A minibinder for the CRISPR-associated endoribonuclease Cas2

The target is a bacterial Cas2, a small CRISPR-associated protein. The site considered here spans a helix, a neighbouring strand and nearby loops, and is rich in lysine and arginine.

Target sequence: MLIISYDIANDKIRTKFSKFLTKYGRRIQYSVYEIQNSDRLLSVIQAEIEGTFEPQFSPADTVLIVPISLADEKKIIKYGYGANDDLDFLFIE

Starting binder, 92 residues: SIAEEIERELRRRLGPEADVDVIESEGQIIIFIELGNVAMEYIILGNNNIVSPPSRSKEFIEEKEEIAKAVYEVLRKVGYKVKLVGASIEAV

All structures and outcomes described here are computed predictions, not measurements, and real binding may differ.

The starting binder lays a sheet against the site. Its Phe32 rests on the target helix at Thr15, Ser18 and Lys19, while its Asp21 and Glu41 form salt bridges with target Lys19 and Arg27, respectively. Each variant is made from, and compared with, the best design so far, called the parent sequence. Residues belong to the binder unless identified as the target's.

1. Ile30 to Asp with Phe32 to Asp scores below the parent sequence. These neighbours on the second strand normally cover target Arg27 and the target helix. The variant cannot be placed reliably, so its contacts are unknown, but two short, charged side chains probably make poor substitutes for that nonpolar surface.

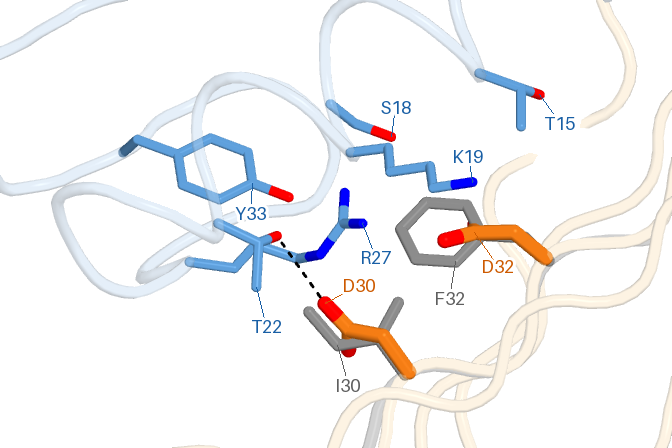
Phe32 to Asp and Ile30 to Asp, with old side chains in gray, new ones in orange, and target residues including Thr15, Lys19 and Arg27 in blue. In every panel, a dashed line is a polar contact in that particular model; the text follows the consensus of the predictions, so the two can differ.

2. Glu26 to Phe with Asn47 to Pro is predicted to improve binding. Loop residue Glu26 lies against target Arg26 alone, whereas phenylalanine also covers target Tyr24 and Gly25. In another loop, Pro47 gives up the asparagine's contact with target Tyr81. Elsewhere, Gln28 gains target Arg26 and Phe32 reaches target Thr22. The broad ring is the likelier source of the gain, though neither edit is tested alone. Both are carried forward.

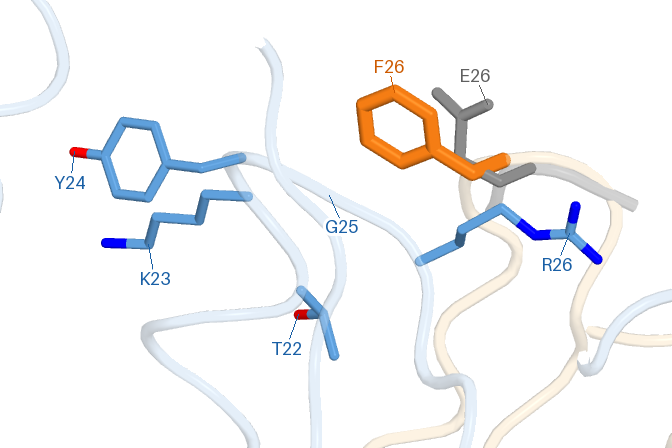
Glu26 to Phe beside target Tyr24, Gly25 and Arg26.

3. With Glu34 to Arg and Glu41 to Arg, the modelled interface deteriorates sharply. Glu34 only grazes the target helix, but Glu41, on the third strand, hydrogen-bonds to target Thr15 and pairs with target Arg27. No dependable binding arrangement emerges, plausibly because the edits remove that salt bridge and bring positive charge to an already basic surface.

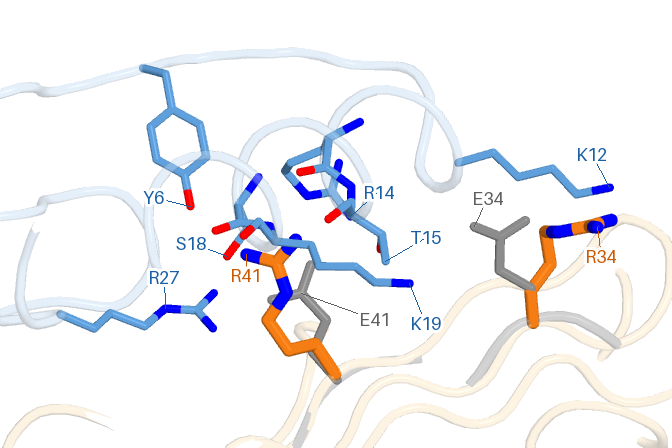
Glu41 to Arg and Glu34 to Arg, laid onto the parent's pose near target Lys12, Thr15 and Arg27.

4. The variant carrying Phe26 to Gln and Leu45 to Val is predicted to bind worse. Gln26 keeps target Arg26 but releases target Tyr24 and Gly25, and Phe32 loses target Thr22. On the third strand, Leu45 meets target Phe89 and Leu90, while the shorter valine only brushes the latter. Either loss of packing could matter.

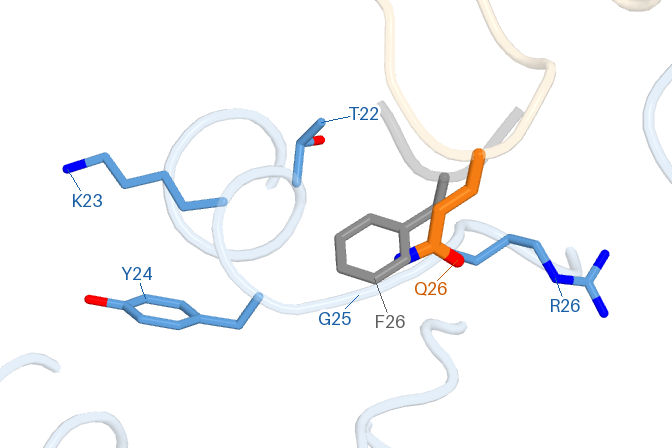
Phe26 to Gln beside target Tyr24, Gly25 and Arg26.

5. Ile30 to Glu leaves predicted binding about unchanged. Isoleucine simply leans on target Arg27, whereas glutamate forms a salt bridge with it and hydrogen-bonds to target Thr22 and Tyr33. The cost of drawing a carboxylate out of water may cancel these gains. The edit is not kept.

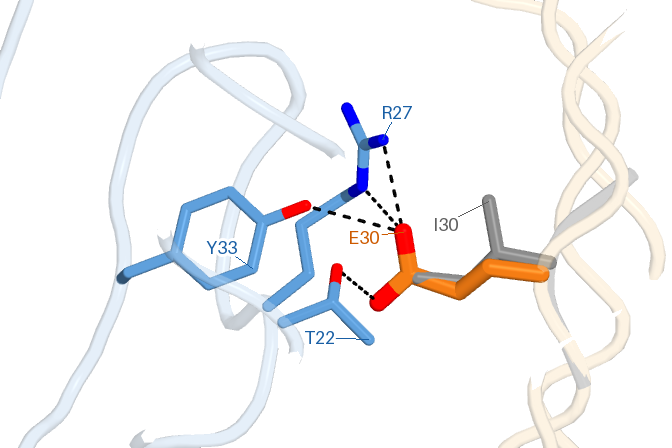
Ile30 to Glu among target Thr22, Arg27 and Tyr33.

6. Phe32 to Ile with Glu34 to Asp is predicted to impair binding. Isoleucine retains target Thr15 and Lys19 but misses target Ser18 and Thr22, and Glu41 loses its hydrogen bond to target Thr15. A new salt bridge from Asp34 to target Lys12 does not compensate. Position 32 may need the breadth of a ring as well as hydrophobicity.

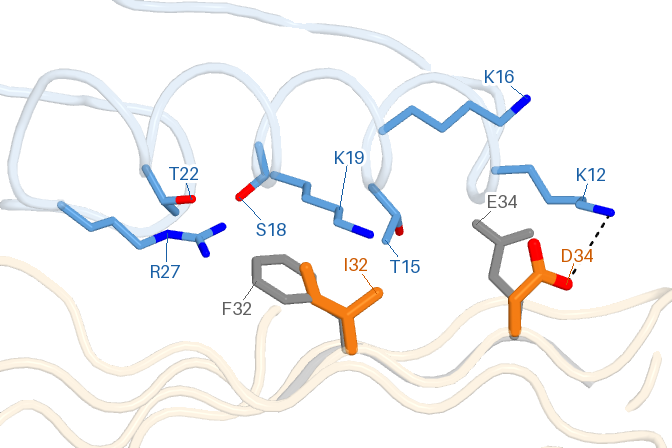
Phe32 to Ile and Glu34 to Asp near target Lys12, Thr15, Ser18, Lys19 and Thr22.

7. Combining Phe26 to Glu with Ser52 to Asn gives a variant that scores below the parent sequence. Position 26 again contacts only target Arg26, and Ser25 loses its hydrogen bond to the backbone of target Thr22. The loop backbone at position 52 also stops bonding to target Tyr30, so both edits may contribute.

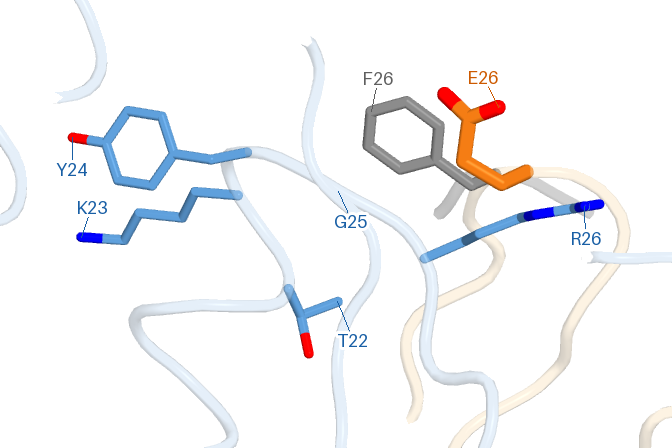
Phe26 to Glu beside target Thr22 through Arg26.

8. Asp21 to Glu with Phe32 to Asn scores far below the parent sequence. Asp21, on the first strand, pairs with target Lys19, beside the stretch of helix covered by Phe32. The variant's placement is too uncertain to assign contacts. Because glutamate preserves the charge, loss of the ring seems the likelier cause.

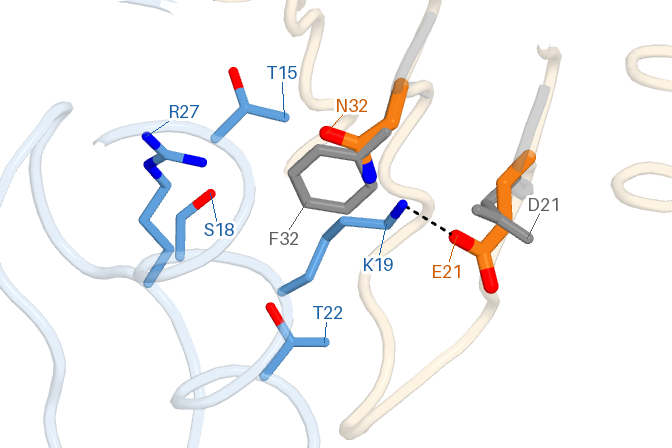
Phe32 to Asn and Asp21 to Glu near target Thr15, Ser18, Lys19 and Thr22.

9. After Glu41 to Leu and Ser52 to Phe, the design is predicted to bind much worse. It finds no convincing position on the target. Leucine cannot reproduce the polar bonds from Glu41 to target Thr15 and Arg27, and a bulky Phe52 might disturb the backbone bond to target Tyr30. The two effects cannot be separated.

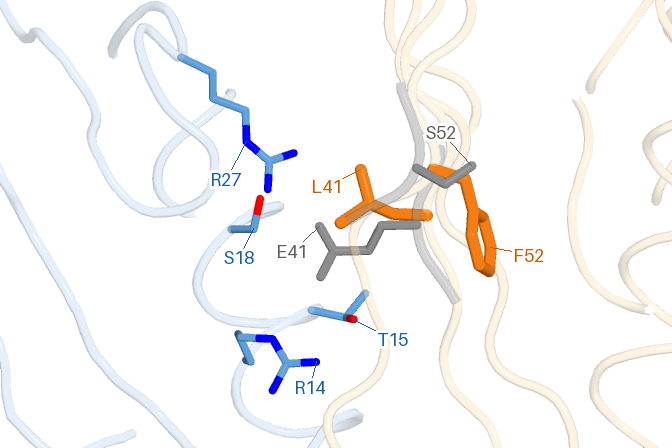
Glu41 to Leu and Ser52 to Phe, with target Arg14, Thr15, Ser18 and Arg27.

10. Asn37 to Asp scores about level with the parent sequence. Either side chain at this loop position only skims target Lys12, so the added charge appears to find no firm partner. Asn37 stays.

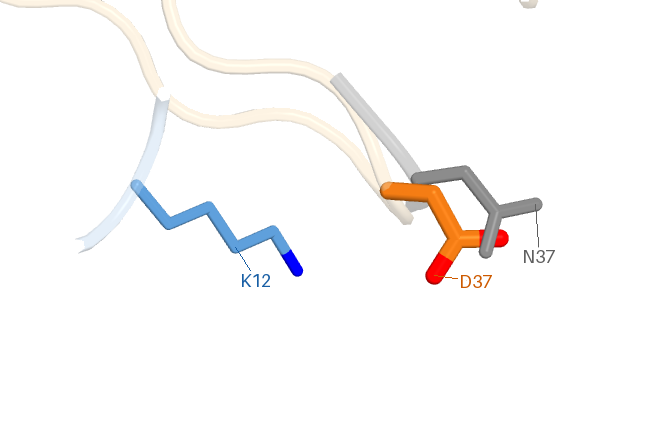
Asn37 to Asp near target Lys12.

11. With Ile30 to Asn, the modelled interface improves. Asparagine replaces nonpolar contact with target Arg27 by a hydrogen bond and settles against target Thr22. Ile23 also reaches that threonine, Ala39 meets target Thr15, and Ser55 bonds to target Asp11. The same secondary gains appear in variant 5, so the advantage may lie in a neutral amide being cheaper to bury than a carboxylate. Asn30 joins the parent sequence.

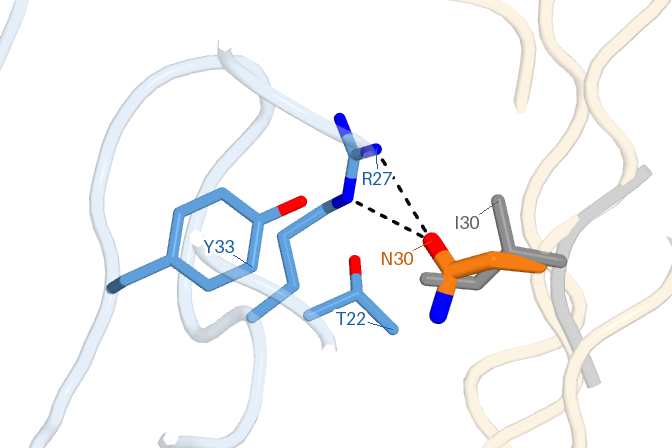
Ile30 to Asn among target Thr22, Arg27 and Tyr33.

12. Gln28 to Asp with Asn30 to Asp is predicted to impair binding severely. On the second strand, Gln28 lies along target Arg26 and Arg27 and hydrogen-bonds to the latter's backbone. Asp28 holds no consistent contact, and Asp30 scarcely reaches target Thr22 and Arg27. Charge attraction apparently cannot replace well-placed amides, which can both donate and accept hydrogen bonds.

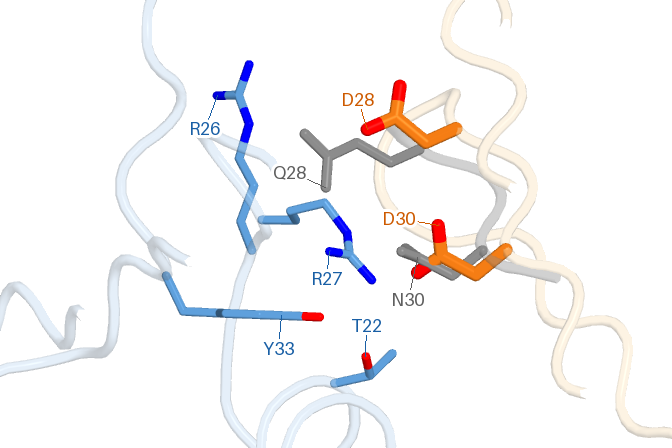
Asn30 to Asp and Gln28 to Asp near target Thr22, Arg26, Arg27 and Tyr33.

13. The variant with Asn37 to Tyr and Pro53 to Trp scores below the parent sequence. Position 37 remains at the fringe of target Lys12. Trp53 extends the proline's contact with target Tyr30 to target Arg27 and Gln29, but Pro54 loses that tyrosine and Arg56 loses target Ala9. The large indole may gain its contacts by unsettling the rest of its loop.

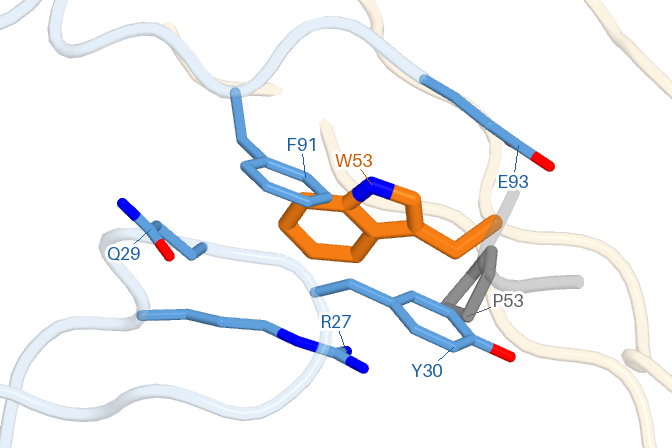
Pro53 to Trp near target Arg27, Gln29 and Tyr30.

14. Under Ile23 to Arg and Phe26 to Glu, the modelled interface deteriorates greatly. Ile23, on the first strand, rests against target Lys19 and Thr22. Arginine hydrogen-bonds to both but brings its positive charge close to the lysine's. Glu26 retains only a faint contact with target Arg26, the binder shifts, and Ser25 and Asn30 let go of target Thr22. Repulsion probably compounds the loss of the ring.

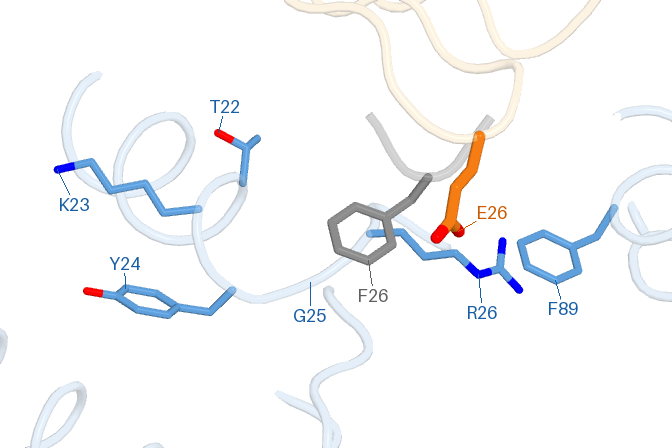
Phe26 to Glu with target Thr22 through Arg26 and Phe89.

15. Ile43 to Ala with Val51 to Leu scores above the parent sequence. On the third strand, alanine largely withdraws from target Arg27. On the fourth, leucine reaches target Arg27 and Gln29 while keeping the valine's contact with target Tyr30. Glu41 gains hydrogen bonds to that tyrosine and to the backbone of target Thr15, although some helix contacts lapse, including a salt bridge from Glu34 to target Lys16. The smaller residue may make room for the larger, and both are carried forward.

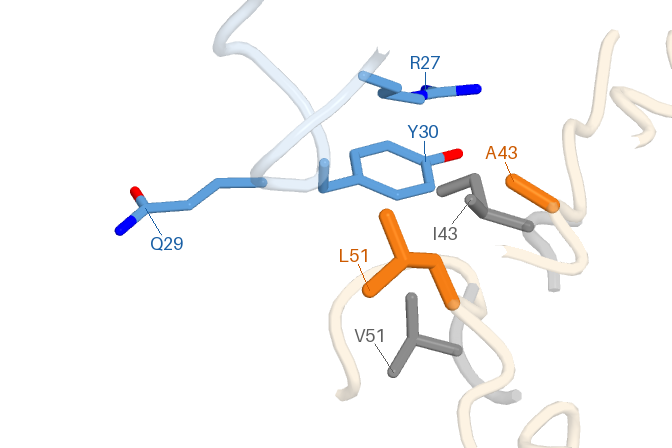
Val51 to Leu and Ile43 to Ala beside target Arg27, Gln29 and Tyr30.

16. With Ser25 to Arg and Phe32 to Gln, the design is predicted to bind worse. Arg25 keeps the serine's bond to the backbone of target Thr22 and adds one to that of target Lys23. Gln32 bonds to target Thr15 and Ser18 but no longer covers target Lys19 and Thr22, which also lose packing from Asp21 and Asn30. The new polar bonds seem not to repay the lost packing.

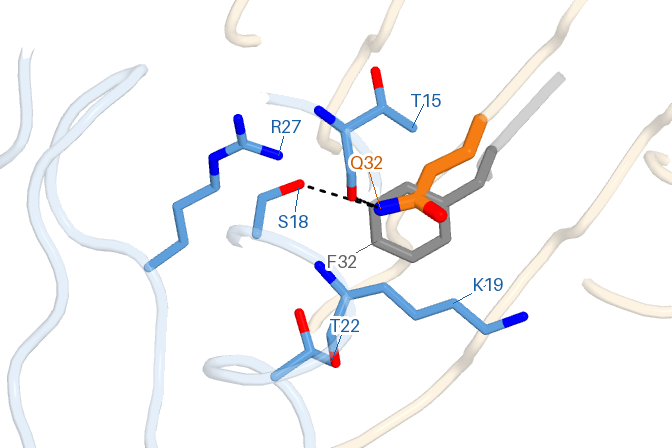
Phe32 to Gln near target Thr15, Ser18, Lys19 and Thr22.

17. Asn30 to Gln makes little difference to predicted binding. The longer amide still bonds to target Arg27 and exchanges contact with target Thr22 for a hydrogen bond to target Tyr33, while the Glu41 backbone loses its bond to target Tyr30. Either amide appears to suit the position, and Asn30 is retained.

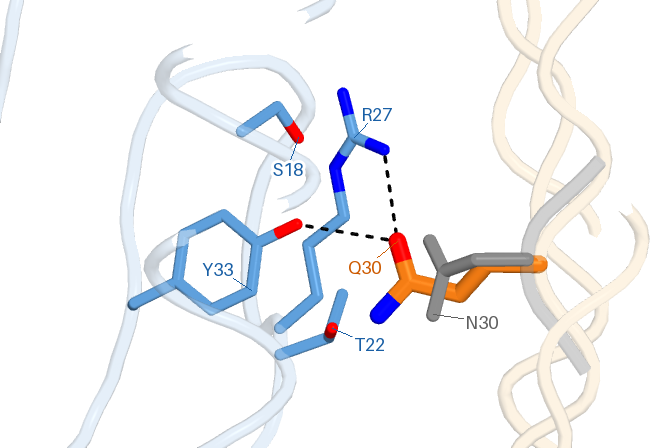
Asn30 to Gln among target Ser18, Thr22, Arg27 and Tyr33.

18. Gln28 to Asp with Ala43 to Asp scores far below the parent sequence. The aspartates form salt bridges with target Arg26 and Arg27, respectively, but the binder moves. Positions 28 and 30 lose their hydrogen bonds to target Arg27, and Glu41 loses the bonds gained in variant 15. The new ion pairs seem to come at the expense of a better-fitting network.

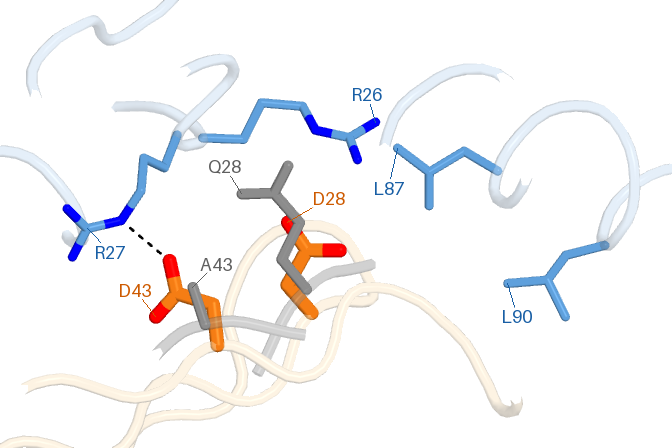
Gln28 to Asp and Ala43 to Asp with target Arg26, Arg27, Leu87 and Leu90.

19. Ala39 to Val with Pro53 to Ala scores about the same as the parent sequence. On the third strand, Val39 keeps target Asp11 and trades target Lys12 for Thr15, while Ala53 still meets target Tyr30. Glu34 gains a salt bridge to target Lys12, but Gly36 and Glu41 lose backbone hydrogen bonds and Pro54 leaves the tyrosine. Gains and losses appear to balance, and neither edit is kept.

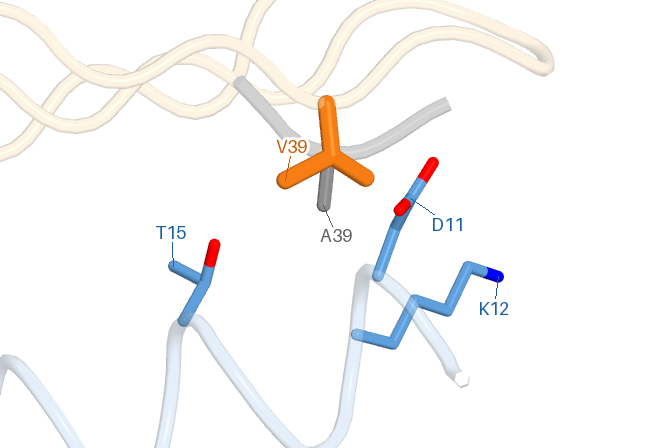
Ala39 to Val beside target Asp11, Lys12 and Thr15.

The best design overall is variant 15, which scores far above the start and has a confidently modelled interface. It carries Glu26 to Phe, Ile30 to Asn, Ile43 to Ala, Asn47 to Pro and Val51 to Leu.

Final sequence: SIAEEIERELRRRLGPEADVDVIESFGQINIFIELGNVAMEYAILGPNNILSPPSRSKEFIEEKEEIAKAVYEVLRKVGYKVKLVGASIEAV

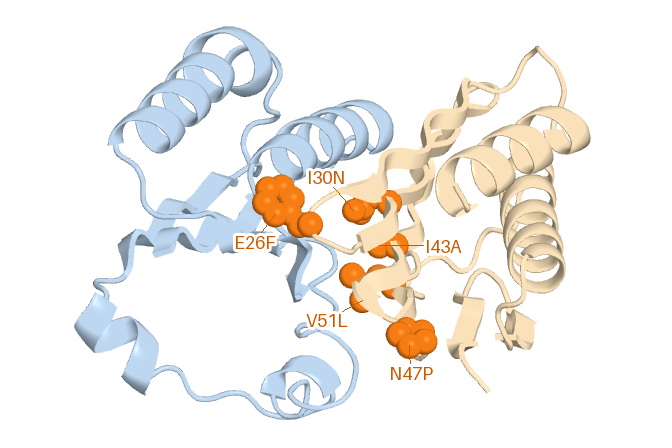
The final complex, with the target in pale blue, the binder in pale orange, and side chains that differ from the start as orange spheres.

Against this target, the predictions favor two aromatic anchors: Phe32 across the target helix from Thr15 to Thr22, and Phe26 over target Lys23 to Arg26. Around target Arg27 they favor a polar network, with Gln28 bonding to its backbone, Glu41 pairing with its charge, and a neutral amide, asparagine or glutamine, at position 30. A small residue at 43 together with leucine at 51 suits the surface from target Arg27 to Tyr30. Only the preference at position 30 rests on single edits, and the others are inferred from paired changes.

The predictions weigh against replacing either ring with a smaller or polar side chain, facing the basic helix with arginines at positions 23, 34 and 41, and crowding the loop at positions 52 and 53. Nor do they reward negative charge for its own sake: acids introduced singly bring no gain, and every variant with aspartate at 28, 30, 32 or 43 scores below its parent. Basic as the site is, the favored binder relies on broad packing, well-placed hydrogen bonds and a few specific salt bridges.